# Substitutions in a nanobody against a cyclophilin-like domain

The target was a cyclophilin-like domain-containing protein from Alphaproteobacteria.

Target sequence: MTRICITIDGQALKGELNASPPAEHFASLLPLTLTLNDYALKEKVSRLPKRLNSGNSPAGHQPSAGDITFYASWGNLAIFYEDFEYAAGLVKLGRITGPLDAFKSSSTLEARIEHAE

Starting nanobody, numbered sequentially along the chain: QLQLVESGGGLVQAGGSMRLSCAASGFTDILIWGWHRQAPGKQRELVAKILIGDPDYDDSVKGRFTISRDNTKNTVYLQMNSLKVEDTAVYYCAADPGPRSGGKVYWGQGTQVTVSS

Structure prediction before any mutation:
Amino acid sequence: MTRICITIDGQALKGELNASPPAEHFASLLPLTLTLNDYALKEKVSRLPKRLNSGNSPAGHQPSAGDITFYASWGNLAIFYEDFEYAAGLVKLGRITGPLDAFKSSSTLEARIEHAE
Amino acid sequence: QLQLVESGGGLVQAGGSMRLSCAASGFTDILIWGWHRQAPGKQRELVAKILIGDPDYDDSVKGRFTISRDNTKNTVYLQMNSLKVEDTAVYYCAADPGPRSGGKVYWGQGTQVTVSS
């Protein structure tokens, strides 16, 4: 488990990444400053600067609120703030471990994601 | 069921321009639009994508092609300028409503683009 901090509009949120190869690859790209755009009032999405190495990741994932994921088909990050149905090509990287209210405040957010101690 | 109809392909001289369009019916929110192409004997490759309003391009077309979308018409466009013979391919539009739809990607039938010297 890798601990991370996600800062949105000065509000720091805690998260953790799992030990999978794609999550380790994502952790190696930090720190990142990303523009997160809302999709369907369920998730925030952003392009990543590099395609993650998905290796032998499962064929898909069923998101829970707080999940930090990577959409392998298109190479984008997706952070869910609502539960959702199984989706092929979705790879879980980790989760937000605290309140998700910051993700619901605006359709576009600036986020800084970095390693935490 | 989401259906995609491409238009705008044809024959053009090298150095010329062409605009492709792809309209979706079935009134779904589209997370990602993409344009792919497949030259004879080659694998289908991503040319451009637009995640909500954030475009991204393959290096071979960067600066020459522009992807855009019009959500009021549920349509994606690919403006292709400074065309080269090596841009000759069948171009496919793709639409992905994202994880909301279970990760299903919808494909058009393809439109031929031929660039002659």

All structures and effects on binding were computed, so they are plausible estimates rather than measurements.

## Variant 1: D56S/D96G/G98L

When introduced into the starting binder, D56S/D96G/G98L was predicted to impair binding severely. Binder Asp56 in CDR2 had formed a salt bridge with target Arg47, and Asp96 in CDR3 had hydrogen-bonded to target Tyr71 and Trp74. Binder Gly98 had only grazed target Tyr39 and Tyr71. The variant could not be placed reliably on the target, plausibly because both carboxylates were gone, although leucine may also have strained the loop.

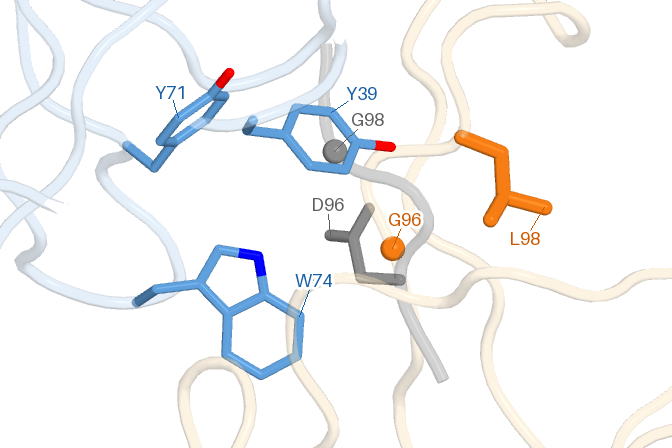
D96G and G98L, with old side chains in gray, new ones in orange, and target Tyr39, Tyr71 and Trp74 in blue. Here and below, any dashes link polar atoms that lie close in one sampled model; the text goes by what most predictions agree on, which may be fewer bonds.

## Variant 2: D29F/I32V/R100S

Carrying D29F/I32V/R100S, the binder formed a predicted interaction that roughly matched that of the starting design, which was retained. In CDR1, Phe29 traded a backbone hydrogen bond to target Tyr39 for packing against it, and the shorter Val32 reached target Trp74 but no longer Tyr71. Binder Ser100 still met target Phe84, although Pro99 lost that contact. The long, charged arginine therefore appeared dispensable.

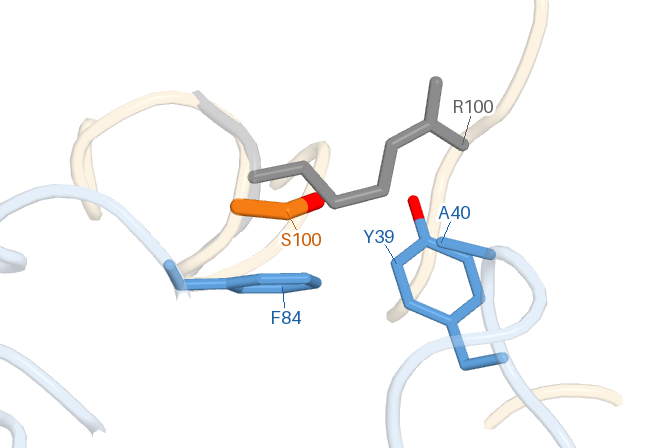
R100S with target Tyr39, Ala40 and Phe84.

## Variant 3: G53D/R100V

After G53D/R100V, predicted binding improved, and this became the best design so far. Binder position 53 made no consistent contact before or after. Val100 kept the arginine's contact with target Phe84 and added Tyr39, while binder Leu31 gained target Tyr71. A compact hydrophobic residue plausibly suited these aromatic rings, although an indirect contribution from Asp53 could not be excluded.

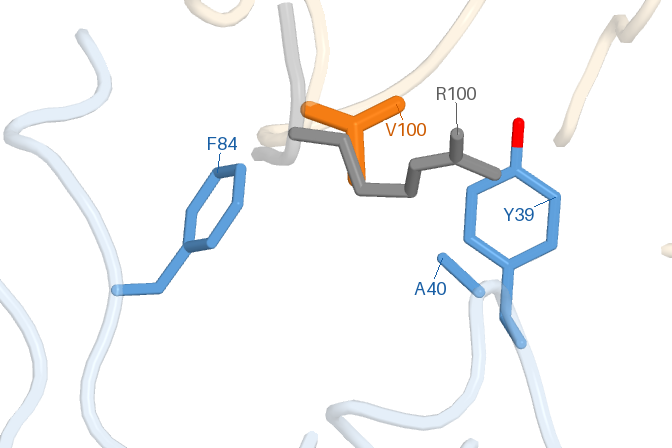
R100V with target Tyr39, Ala40 and Phe84.

## Variant 4: P55S/G98F

Introducing P55S/G98F was predicted to impair binding greatly relative to the best design so far. Binder Pro55 had only brushed target Arg47, and Gly98 had lain at the edge of target Tyr71. No dependable complex emerged. With so little direct contact at stake, altered loop shape or a lack of room for phenylalanine seemed the likelier cause.

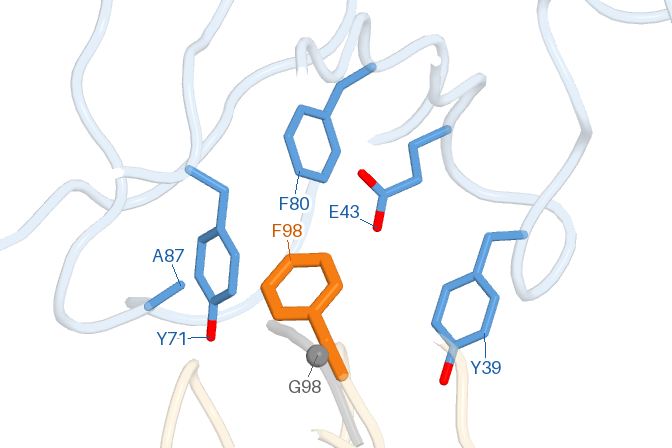
G98F with target Tyr39, Glu43, Tyr71 and Phe80.

## Variant 5: D29F/P99Y

With D29F/P99Y, the modelled interaction was far weaker than that of the best design so far. Binder Phe29 made fuller contact with target Tyr39. Binder Pro99 had rested against target Tyr71, Phe80 and Leu90, whereas tyrosine met Tyr39, Glu43, Phe80, Phe84 and Ala87 and hydrogen-bonded to Glu43. Backbone hydrogen bonds from binder Leu31 to target Tyr39 and from binder Gly102 to target Ala88 disappeared, suggesting that the added bulk displaced the loops.

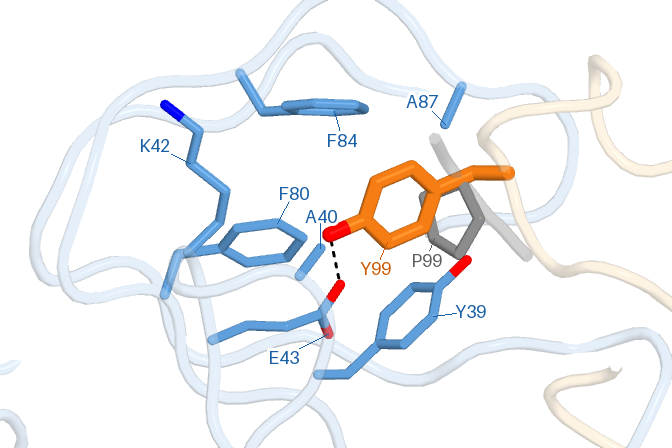
P99Y with target Tyr39, Glu43, Phe80, Phe84 and Ala87.

## Variant 6: K49I/P99W/V100Q

Predicted binding deteriorated sharply after K49I/P99W/V100Q. Binder Lys49 had lain against target Trp74 and hydrogen-bonded to its backbone, a bond that an isoleucine side chain cannot make. In CDR3, a bulky indole replaced the proline beside target Tyr71, and a polar amide replaced the valine beside target Tyr39 and Phe84. The binding geometry became uncertain, and any of these changes could have been responsible.

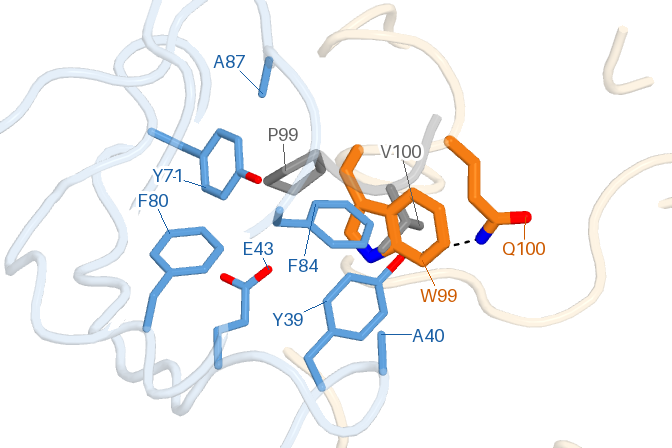
P99W and V100Q with target Tyr39, Tyr71, Phe80 and Phe84.

## Variant 7: V100W/G103L/V105K

When introduced together, V100W/G103L/V105K strongly impaired computed binding. Binder Val100 had contacted target Tyr39 and Phe84, Gly103 had skimmed target Tyr71 and Ala88, and Val105 had leaned on target Trp74. The new contacts could not be assigned with confidence. Crowding within CDR3, or a charge in place of the valine beside the target's indole, may have been unfavorable.

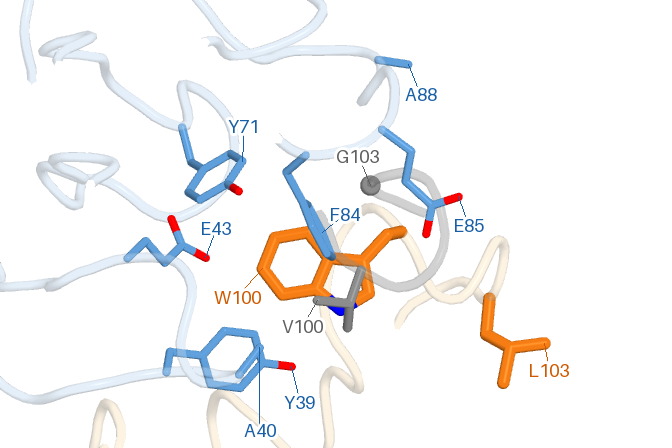
V100W and G103L with target Tyr39, Tyr71, Phe84 and Ala88.

## Variant 8: L31W/G102Y

Carrying L31W/G102Y, the binder was expected to interact much more weakly than the best design so far. Binder Leu31 had contacted target Tyr39 and Tyr71, with a backbone hydrogen bond to the former, and the Gly102 backbone had bonded to that of target Ala88. No reliable arrangement was found, possibly because large rings did not fit where the binder's backbone approached so closely.

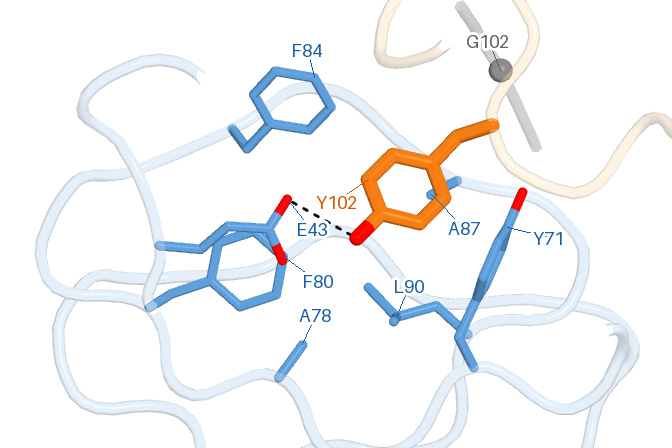
G102Y with target Tyr71, Phe80, Ala87 and Leu90.

## Variant 9: I32V/I52L

Modelled binding improved after I32V/I52L, and both substitutions joined G53D/R100V in the best design so far. Binder Val32 kept target Trp74 but gave up Tyr71. Leu52 in CDR2 covered target Asn37, Tyr39 and Val45, as isoleucine had, and binder Leu31 gained target Val45. These conservative changes may have let the hydrophobic surfaces settle together, but neither was tested alone.

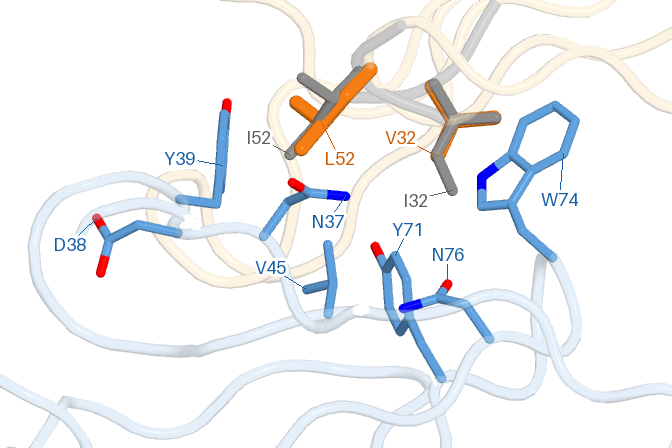
I52L and I32V with target Asn37, Tyr39, Val45, Tyr71 and Trp74.

## Variant 10: L51F/P99E

Placed in this binder, L51F/P99E was predicted to impair binding severely. Binder Leu51 had sat on target strand residues Val45, Ser46 and Asn76, and Pro99 on target Tyr71, Phe80 and Leu90. The variant had no well-defined position on the target. A carboxylate would probably be costly to bury in the proline's hydrophobic site, and phenylalanine may have fitted the strands poorly.

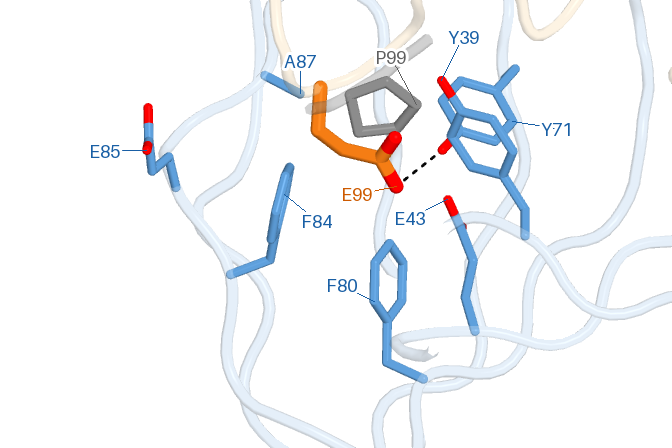
P99E with target Tyr39, Glu43, Tyr71 and Phe80.

## Variant 11: V32L/D56G

With V32L/D56G, the computed interaction was far weaker than that of the best design so far. Binder Leu32 still met target Trp74, but Gly56 lost both the packing and the salt bridge with target Arg47. Binder Leu51 and Asp54 gained contact with that arginine, and Pro99 exchanged target Leu90 for Phe84. The missing charge pair offered the simplest explanation, although leucine's different shape may have contributed.

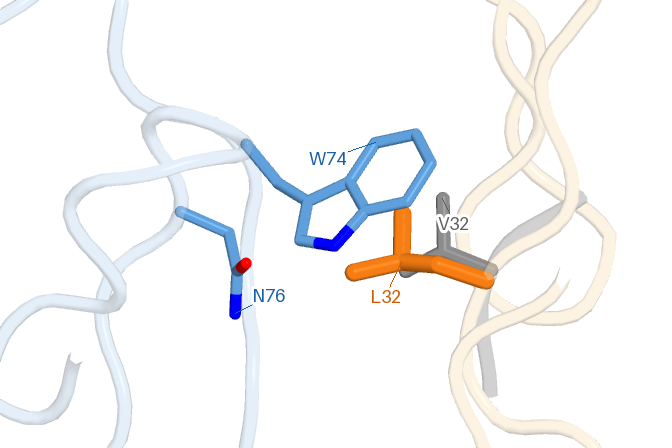
V32L with target Trp74 and Asn76.

## Variant 12: P99L/K104Y

After P99L/K104Y, predicted binding deteriorated greatly. Binder Pro99 had fitted against target Tyr71, Phe80 and Leu90, whereas Lys104 had scarcely reached target Tyr71. No trustworthy complex was obtained. Because leucine is also nonpolar, proline's compact shape and constrained backbone may have mattered more than hydrophobicity, though Tyr104 could also have been at fault.

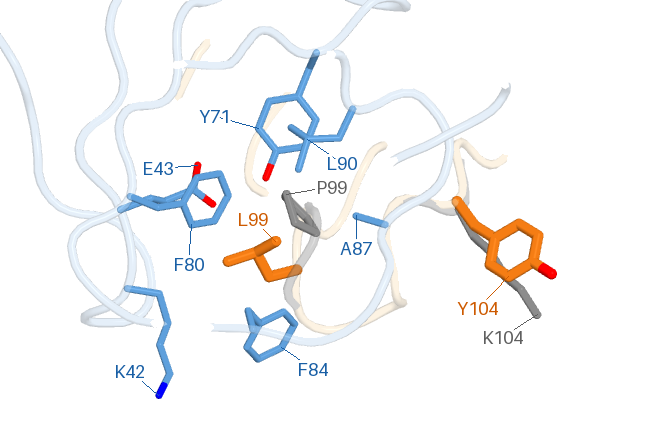
P99L and K104Y with target Tyr71, Phe80, Phe84 and Leu90.

## Variant 13: I30Y/V32I

Introducing I30Y/V32I strongly impaired modelled binding. Binder position 30 remained in marginal contact with target Tyr39, and Ile32 lay against target Trp74 just as valine had. The contacts did not explain the loss.

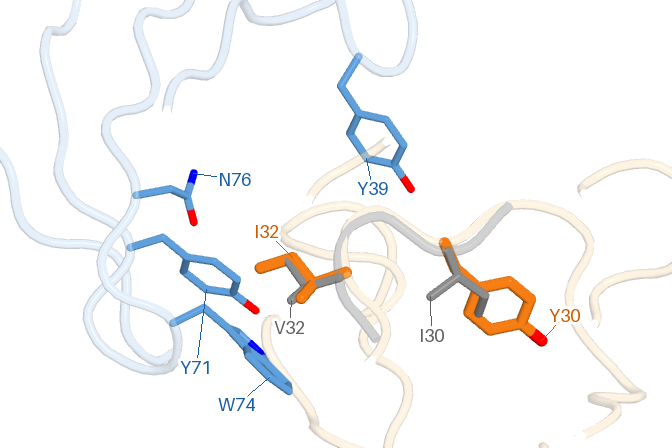
V32I and I30Y with target Tyr39, Tyr71, Trp74 and Asn76.

## Variant 14: D29T/L52V/G102Y

Carrying D29T/L52V/G102Y, the binder formed a much weaker predicted interaction than the best design so far. Binder Thr29 kept the backbone hydrogen bond to target Tyr39 and added a side-chain bond, while the shorter Val52 lost target Val45. Binder Tyr102 retained the backbone bond to target Ala88 and reached Tyr86. However, binder Pro99 lost target Tyr71, Phe80 and Leu90, suggesting that the new contacts could not compensate for unseating CDR3.

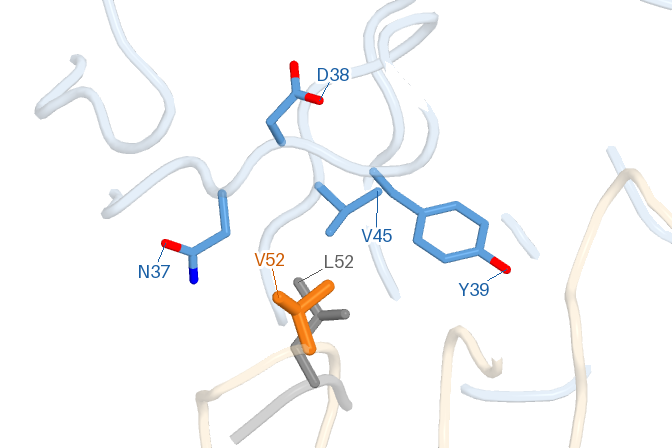
L52V with target Asn37, Asp38, Tyr39 and Val45.

## Variant 15: V32L/P99A/G103P

Computed binding deteriorated steeply after V32L/P99A/G103P. Binder Val32 had touched target Trp74, Pro99 had occupied its hydrophobic site, and Gly103 had passed lightly over target Tyr71, Ala87 and Ala88. The new complex was too uncertain to interpret. Removing one proline and putting another in place of a flexible glycine may have reshaped CDR3.

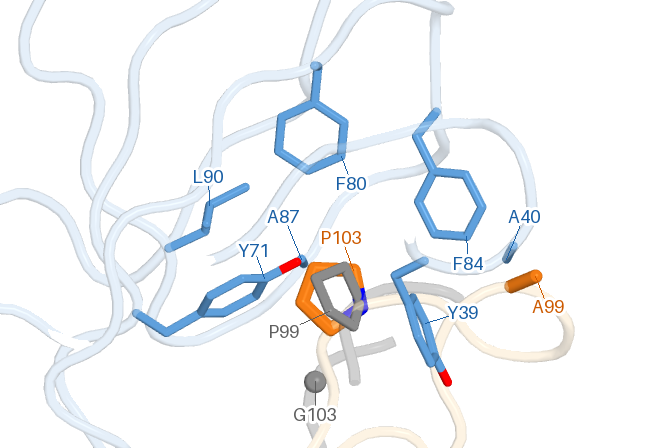
G103P and P99A with target Tyr71, Phe80, Ala87 and Leu90.

## Variant 16: I30R/K104H

When added to the best design so far, I30R/K104H was predicted to impair binding greatly. Like their predecessors, binder Arg30 and His104 only grazed target Tyr39 and Tyr71, respectively. Binder Leu51 gained target Arg47, and Pro99 lost target Leu90. These small shifts did not readily account for so large an effect.

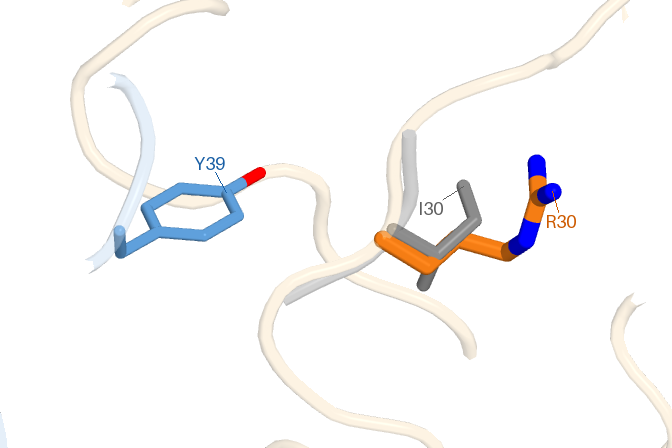
I30R with target Tyr39.

## Variant 17: D29R/V32I/S101Y

With D29R/V32I/S101Y, the predicted interaction was stronger than that of the best design so far, and all three substitutions were kept. Binder Arg29 lay against target Tyr39 in place of the earlier backbone hydrogen bond, and Ile32 retained target Trp74. Binder Ser101 had made no lasting contact, whereas tyrosine reached target Tyr39 and Ala40.

Meanwhile, binder Leu31 lost target Val45 and Tyr71, and Pro99 lost target Phe80. Fuller coverage of target Tyr39 may have outweighed these losses, although no substitution could be credited alone.

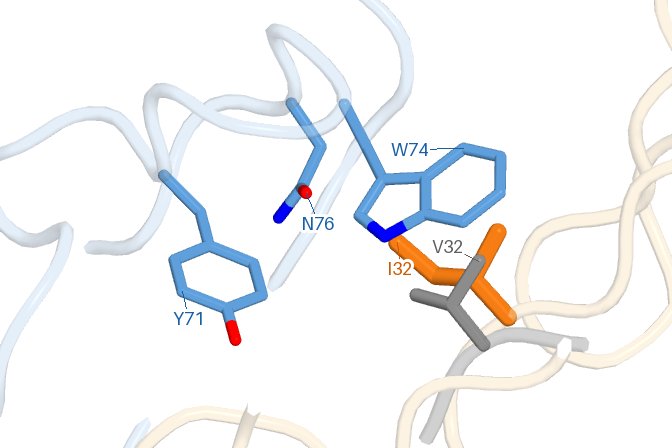
V32I with target Tyr71, Trp74 and Asn76.

## Variant 18: R29G/P99Y/V100Y

Predicted binding deteriorated sharply after R29G/P99Y/V100Y. Binder Gly29 gave up most of the contact with target Tyr39. Tyr99 kept target Tyr71 and Leu90 and added Tyr39, Glu43, Phe80 and Ala87, while binder Tyr100 exchanged target Lys42 for Tyr39. Both new tyrosines hydrogen-bonded to target Glu43, and binder Leu31 regained target Tyr71. However, binder Tyr101 lost target Tyr39 and Ala40, suggesting that the adjacent rings competed for space.

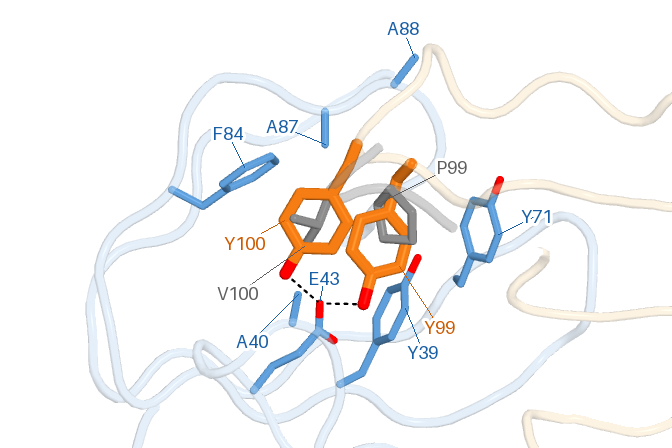
P99Y and V100Y with target Tyr39, Ala40, Glu43, Tyr71 and Phe84.

## Final design: D29R/I52L/G53D/R100V/S101Y

Variant 17 was the best overall, with a confidently modelled interface and far better predicted binding than the starting nanobody. Position 32 had returned to its original isoleucine.

Final sequence: QLQLVESGGGLVQAGGSMRLSCAASGFTRILIWGWHRQAPGKQRELVAKILLDDPDYDDSVKGRFTISRDNTKNTVYLQMNSLKVEDTAVYYCAADPGPVYGGKVYWGQGTQVTVSS

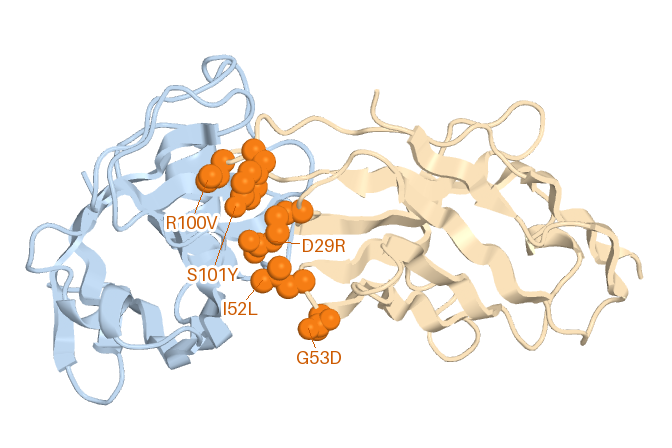
The final complex, with the target in pale blue, the binder in pale orange, and side chains that differ from the start as orange spheres.

## What the predictions favored

The predictions favored a binder that covered the target's aromatic residues while keeping its polar anchors. Target Trp74 was surrounded by binder Ile32, His36, Lys49, Ala94, Asp96 and Val105. Among these, Lys49 hydrogen-bonded to its backbone and Asp96 to target Tyr71 and Trp74. In CDR2, acidic residues at 54 and 56 paired with target Arg47, and aliphatic Leu51 lay on the target's strands.

Target Tyr39 and its surroundings appeared to offer the most room for improvement. Binder Arg29, Leu31, Leu52 and Tyr101 gathered around this tyrosine, with compact Val100 against target Ala40, Lys42 and Phe84. Binder position 32 accepted isoleucine or valine, depending on context.

The predictions also favored an unchanged proline at binder position 99, against target Tyr71 and Leu90, and glycines at 98, 102 and 103. Every variant that replaced one of these fared far worse, even when it added contacts. So did those that removed binder Asp56, put leucine at 32, or altered the peripheral Ile30 or Lys104. Because substitutions always came in groups, these preferences remained inferences, but they argued against removing the acidic anchors or adding bulk at the proline and glycines of CDR3.